# Reading substitutions in a nanobody against Q9YBD5

The target is the protein with UniProt accession Q9YBD5.

Target sequence: MEGEGLLVRKIRSGVVIDHIPPGRAFTMLKALGLLPPRGYRWRIAVVINAESSKLGRKDILKIEGYKPRQRDLEVLGIIAPGATFNVIEDYKVVEKVKLKLPEESQGVLRCPNPTCITRKEREKAVSKMVLVSQDPPAYRCVYCGTTVMGDEIHDLISP

Starting nanobody, numbered sequentially rather than by an antibody scheme: EVQLVESGGGVVQPGGSLRLSCAASGFFFSEYAMSWVRQAPGKGPEWVSSIFSSFGRTRYADSVKGRFTISRDNSKNTLYLQMNSLRPEDTALYYCAKDATSWQKHDRSSQGTLVTVSS

All structures and binding outcomes here are computed, not measured.

## F52K/T101Y

Is the F52K/T101Y variant predicted to strengthen or weaken binding?

Result: Predicted to weaken it, so the starting design remains the baseline, the best design so far.

Binder F52 lies against target E152 and D155, while binder T101 touches target P112 and hydrogen-bonds to R110 and R119. Lysine might seem suited to those acidic residues, but the variant has no reliable pose to show what either substitution does.

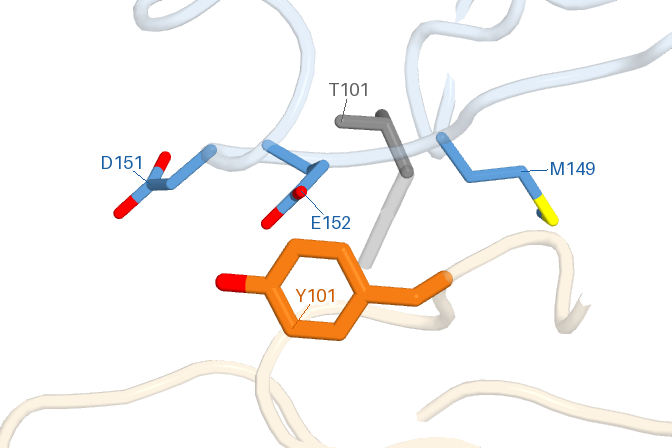
T101Y near target M149, D151 and E152, with the old binder overlaid on the new pose, the old side chain gray, the new one orange and target residues blue. These views use one predicted model apiece and draw its polar contacts as dashes; the text counts only contacts that most of the models share.

## S53H/R59Y/D99H

Does S53H/R59Y/D99H weaken the interaction with the target?

Result: Yes, the predicted interaction weakens, and the baseline stays.

Binder S53 hydrogen-bonds to target D155, and binder R59 and D99 form salt bridges with target E152 and R110, respectively. Disturbing these polar links together may be costly, though the new contacts are uncertain.

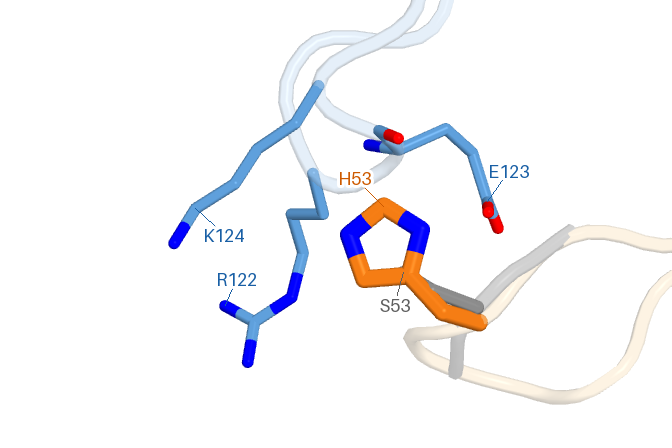
S53H with target R122, E123 and K124, the old binder overlaid on the new pose.

## F52Y/T101F/Q104H

Is the F52Y/T101F/Q104H variant predicted to bind more strongly?

Result: No, it is predicted to bind more weakly and is set aside.

In the binder, position 52 gains a hydroxyl, position 101 loses one near target R110, and histidine replaces a glutamine that only grazes target E121. No dependable pose emerges to say which change matters.

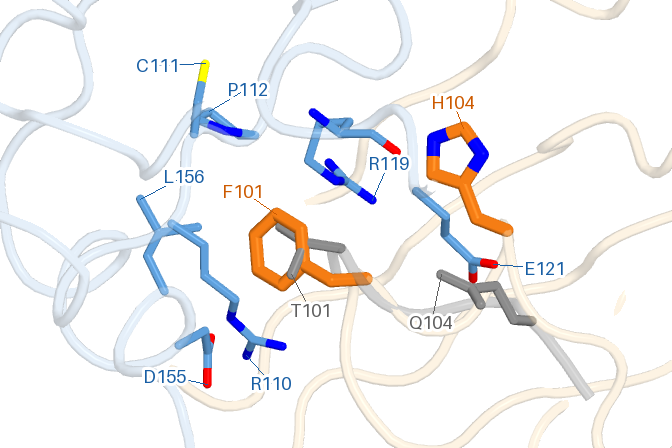
T101F and Q104H with target R110, P112, R119 and E121.

## A100F/T101Y/Q104E

How does A100F/T101Y/Q104E affect the bound state?

Result: The modelled bound state is stabilised, and this variant becomes the baseline.

Binder A100 hardly reaches target L156, whereas F100 rests against it. Binder Y101 gives up the threonine's hydrogen bonds and only brushes target R119, and position 104 still grazes target E121. The added hydrophobic contact plausibly outweighs the lost bonds, although the three substitutions cannot be separated here.

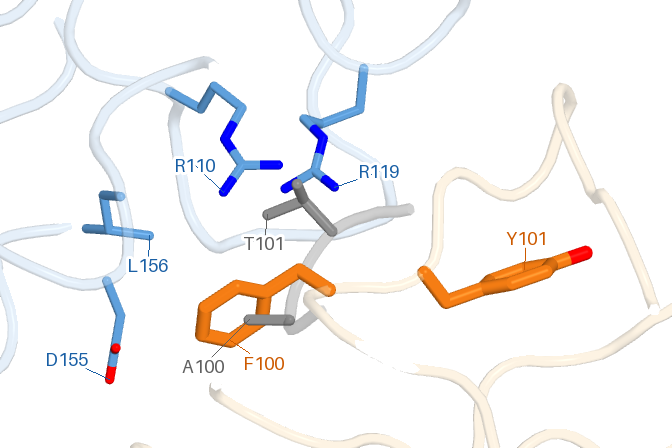
A100F and T101Y with target R110, R119, D155 and L156, the old binder overlaid on the new pose.

## A33R

Does A33R give the target a stronger partner than the baseline?

Result: No, a far weaker one by prediction, so A33 stays.

The methyl group of binder A33 sits against target D155. Arginine could in principle pair with that aspartate, yet the variant cannot be placed reliably. The likely lesson is that this spot lacks room for a long side chain.

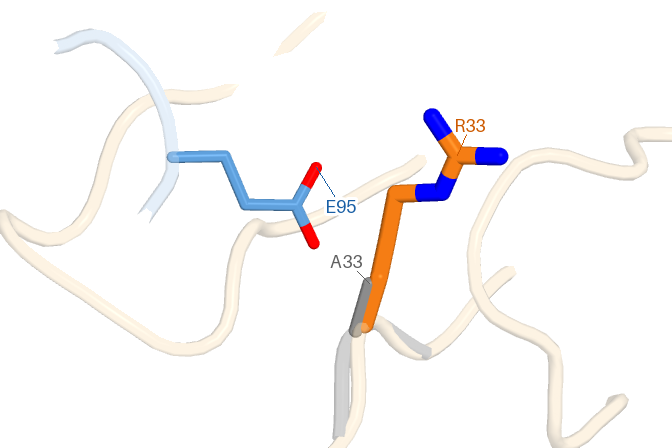
A33R with target E95, the old binder overlaid on the new pose.

## S53T/E104Q

After S53T/E104Q, does the nanobody bind more or less avidly?

Result: Much less avidly, the prediction suggests, and neither substitution is kept.

Binder S53 holds target D155 through both backbone and side chain, while E104 only skims target E121. Threonine's extra methyl may crowd those hydrogen bonds, but the pose is uncertain and the lost charge at binder position 104 could also contribute.

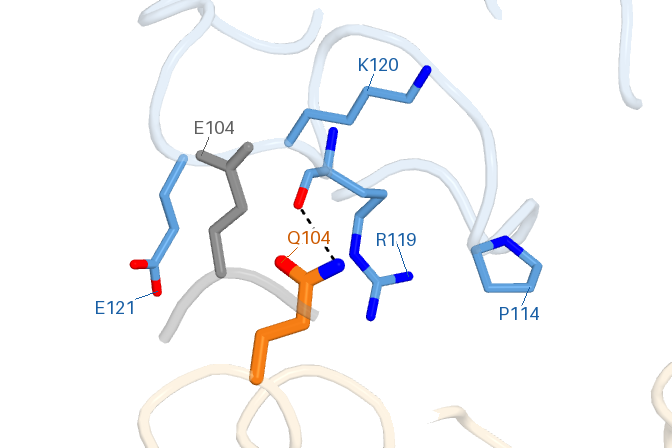
E104Q with target P114, R119, K120 and E121, the old binder overlaid on the new pose.

## R59M

Is the R59M variant predicted to strengthen or weaken binding?

Result: Predicted to strengthen it greatly, and M59 joins the baseline.

Methionine keeps the contact with target P112 but gives up the salt bridge to E152. Elsewhere, binder F52 gains contact with target V148, and binder R57 and Y101 hydrogen-bond to the backbones of target T147 and R110, respectively. Binder E31, F52 and D99 lose their respective links to target F26, L156 and R110.

A slim, uncharged side chain may suit the nonpolar proline ring and let its neighbours settle more favourably.

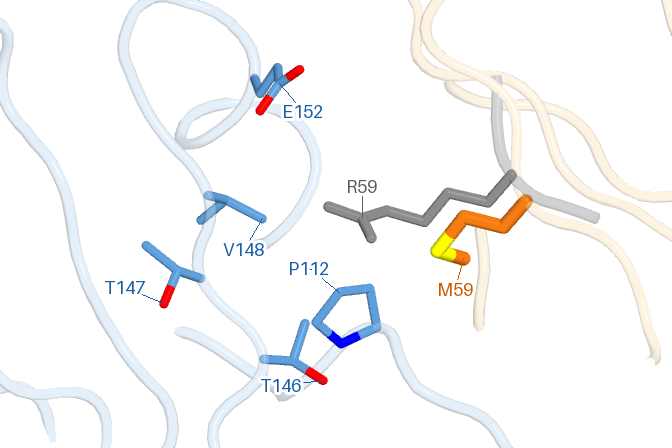
R59M with target P112, T147, V148 and E152.

## A33T/F52R/Y101E

Does A33T/F52R/Y101E weaken the interaction?

Result: Yes, the computed interaction is far weaker, and the baseline holds.

The binder loses two aromatic rings: F52, against target V148, E152 and D155, and Y101, now against target R110, R119 and L156. Its small A33 also grows. The new charges look complementary but may not replace ring packing, and no trustworthy pose is available to check.

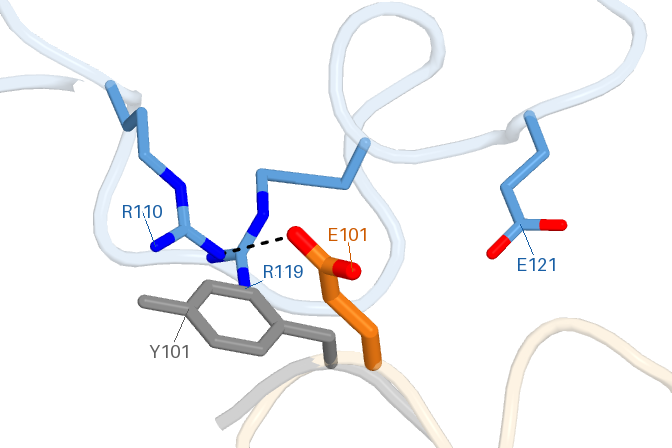
Y101E with target R110, R119 and E121, the old binder overlaid on the new pose.

## F28Y/A33T/W103D

Is the F28Y/A33T/W103D variant predicted to bind more strongly?

Result: No, it is expected to bind far more weakly and is dropped.

Binder F28 occupies the hydrophobic patch of target F26, L35 and P36, while binder W103 has only glancing contact with target P114 and R119. The new pose is unresolved. Crowding at binder position 33 is again a possibility, as is the added polarity at 28 and 103.

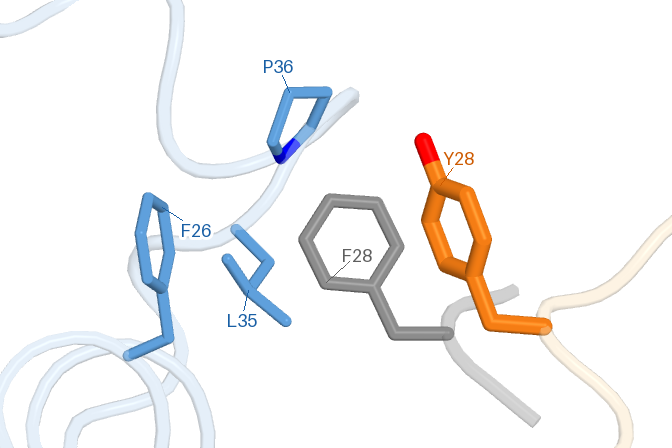
F28Y with target F26, L35 and P36.

## F28M/A33K/F100V

What does F28M/A33K/F100V do to the bound state?

Result: The modelled bound state is severely destabilised, leaving the baseline unchanged.

In the baseline, binder F100 nestles against target P112, D155 and L156. This variant removes that ring and the one at position 28, and puts a long lysine at 33. Any of these could hurt, and the pose is too uncertain to distinguish them.

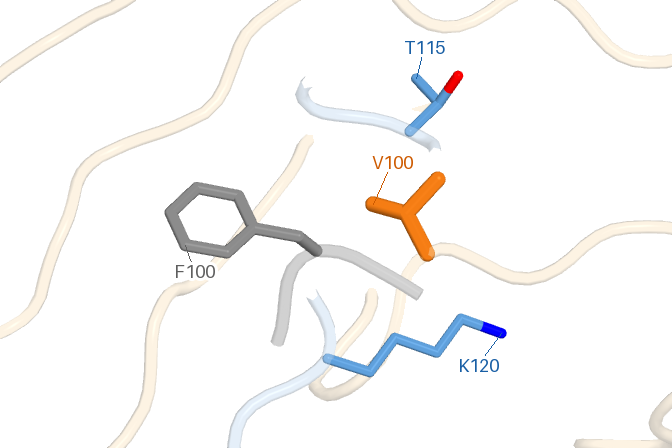
F100V with target T115 and K120, the old binder overlaid on the new pose.

## F28W/F52Y/F55S

Does F28W/F52Y/F55S give the target a stronger partner than the baseline?

Result: Yes, a stronger predicted partner, and all three substitutions carry forward.

Binder W28 covers the same target patch of F26, L35 and P36 with a larger ring system. Binder Y52 stays against target E152 and D155 but leaves V148. Where binder F55 has no consistent contact, S55 touches and hydrogen-bonds to target E152, although binder S54 loses target D151.

The gain may come from the larger ring, the new hydroxyls or their combination.

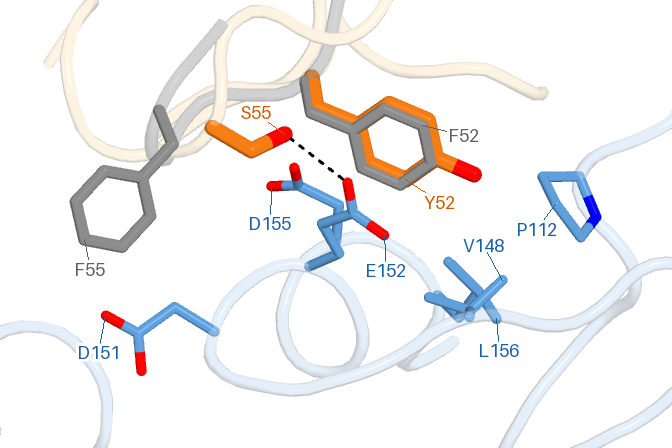
F52Y and F55S with target V148, D151, E152 and D155.

## S53R/M59W/F100K

After S53R/M59W/F100K, does the nanobody bind more or less avidly?

Result: Far less avidly, as computed, so the baseline stands.

The binder loses the serine hydroxyl that bonds to target D155, gains bulk at the position facing target P112, and trades the ring beside target L156 for a charge. Each is a plausible mismatch, but no credible pose shows their separate effects.

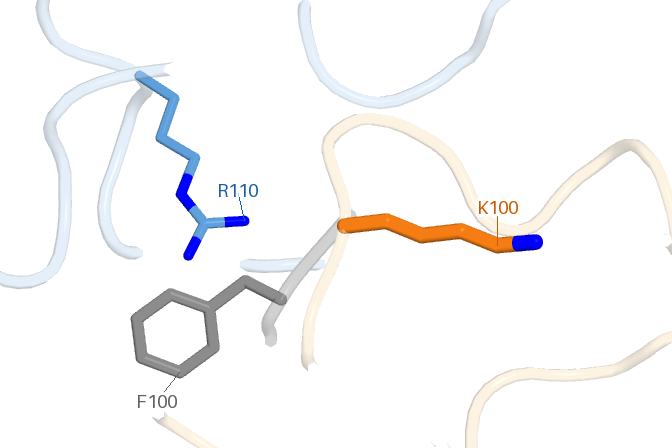
F100K with target R110, the old binder overlaid on the new pose.

## W28I/A33K/Y52R

Is the W28I/A33K/Y52R variant predicted to strengthen or weaken binding?

Result: Predicted to weaken it sharply, and none of the substitutions is kept.

Isoleucine offers less surface than tryptophan to target F26, L35 and P36. Binder positions 33 and 52, both beside target D155, become long and positive. The new contacts cannot be established, but opposite charge again seems a poor substitute for fit.

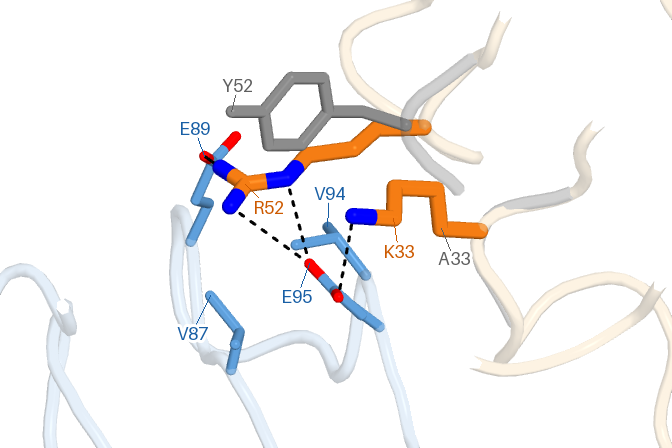
Y52R and A33K with target V87, E89, V94 and E95, the old binder overlaid on the new pose.

## F100V

Does F100V alone weaken the interaction?

Result: Yes, the predicted interaction is far weaker, so F100 stays.

Valine keeps the backbone hydrogen bond to target R119 and leans on that residue, but no longer reaches P112, D155 or L156. Binder M59 shifts from target P112 to P114, binder R57 loses its bond to target T147, and binder E104 loses the salt bridge it makes with target R110 in the baseline. New contacts from binder E31 and R57 to target F26 and E152, respectively, do not compensate. The ring therefore seems both to fill space and to position the surrounding interface.

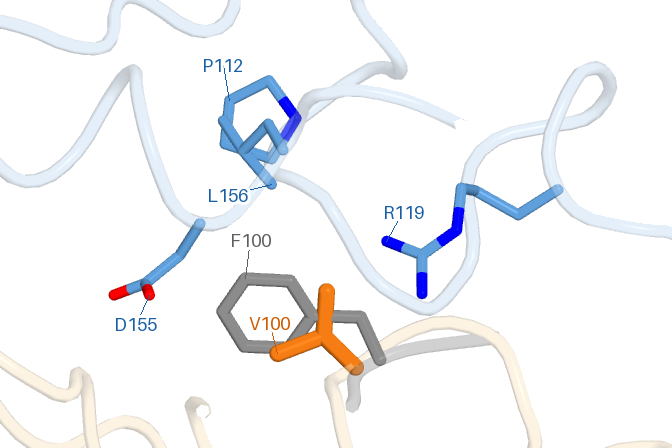
F100V with target P112, R119, D155 and L156.

## The resulting design and what this target wants

The best design carries F28W/F52Y/F55S/R59M/A100F/T101Y/Q104E and is predicted to bind far better than the start.

Final sequence: EVQLVESGGGVVQPGGSLRLSCAASGFWFSEYAMSWVRQAPGKGPEWVSSIYSSSGRTMYADSVKGRFTISRDNSKNTLYLQMNSLRPEDTALYYCAKDFYSWEKHDRSSQGTLVTVSS

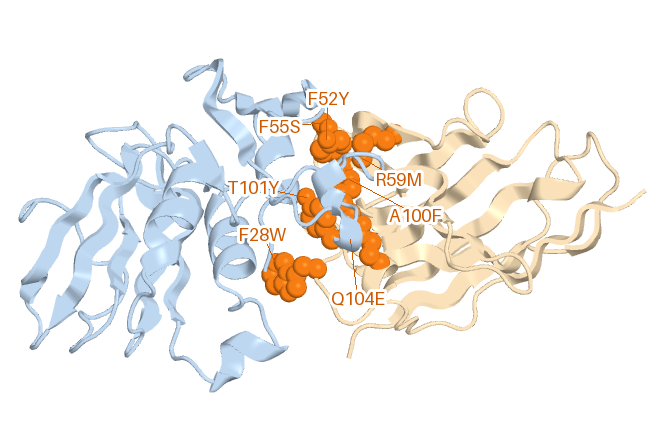
The whole final complex, with the target pale blue, the binder pale orange and side chains that differ from the start as orange spheres.

The predictions favour a large hydrophobic ring at binder position 100, against target P112, D155 and L156, and methionine over arginine at binder position 59, beside target P112. They also favour keeping binder position 33 small. Single substitutions support all three preferences.

With less direct support, they favour aromatics at binder position 28, on the target's F26, L35 and P36 patch, and at binder positions 52 and 101. In the final model, binder S53 and S55 offer small hydroxyl side chains to target D155 and E152. Binder R57 pairs with target E152, and binder E104 with target R110 and R119.

The predictions argue against shrinking binder F100 or enlarging A33 and, more tentatively, against replacing S53 or putting lysine or arginine at 52. Along the target's acidic helix, fit appears to matter more than added positive charge.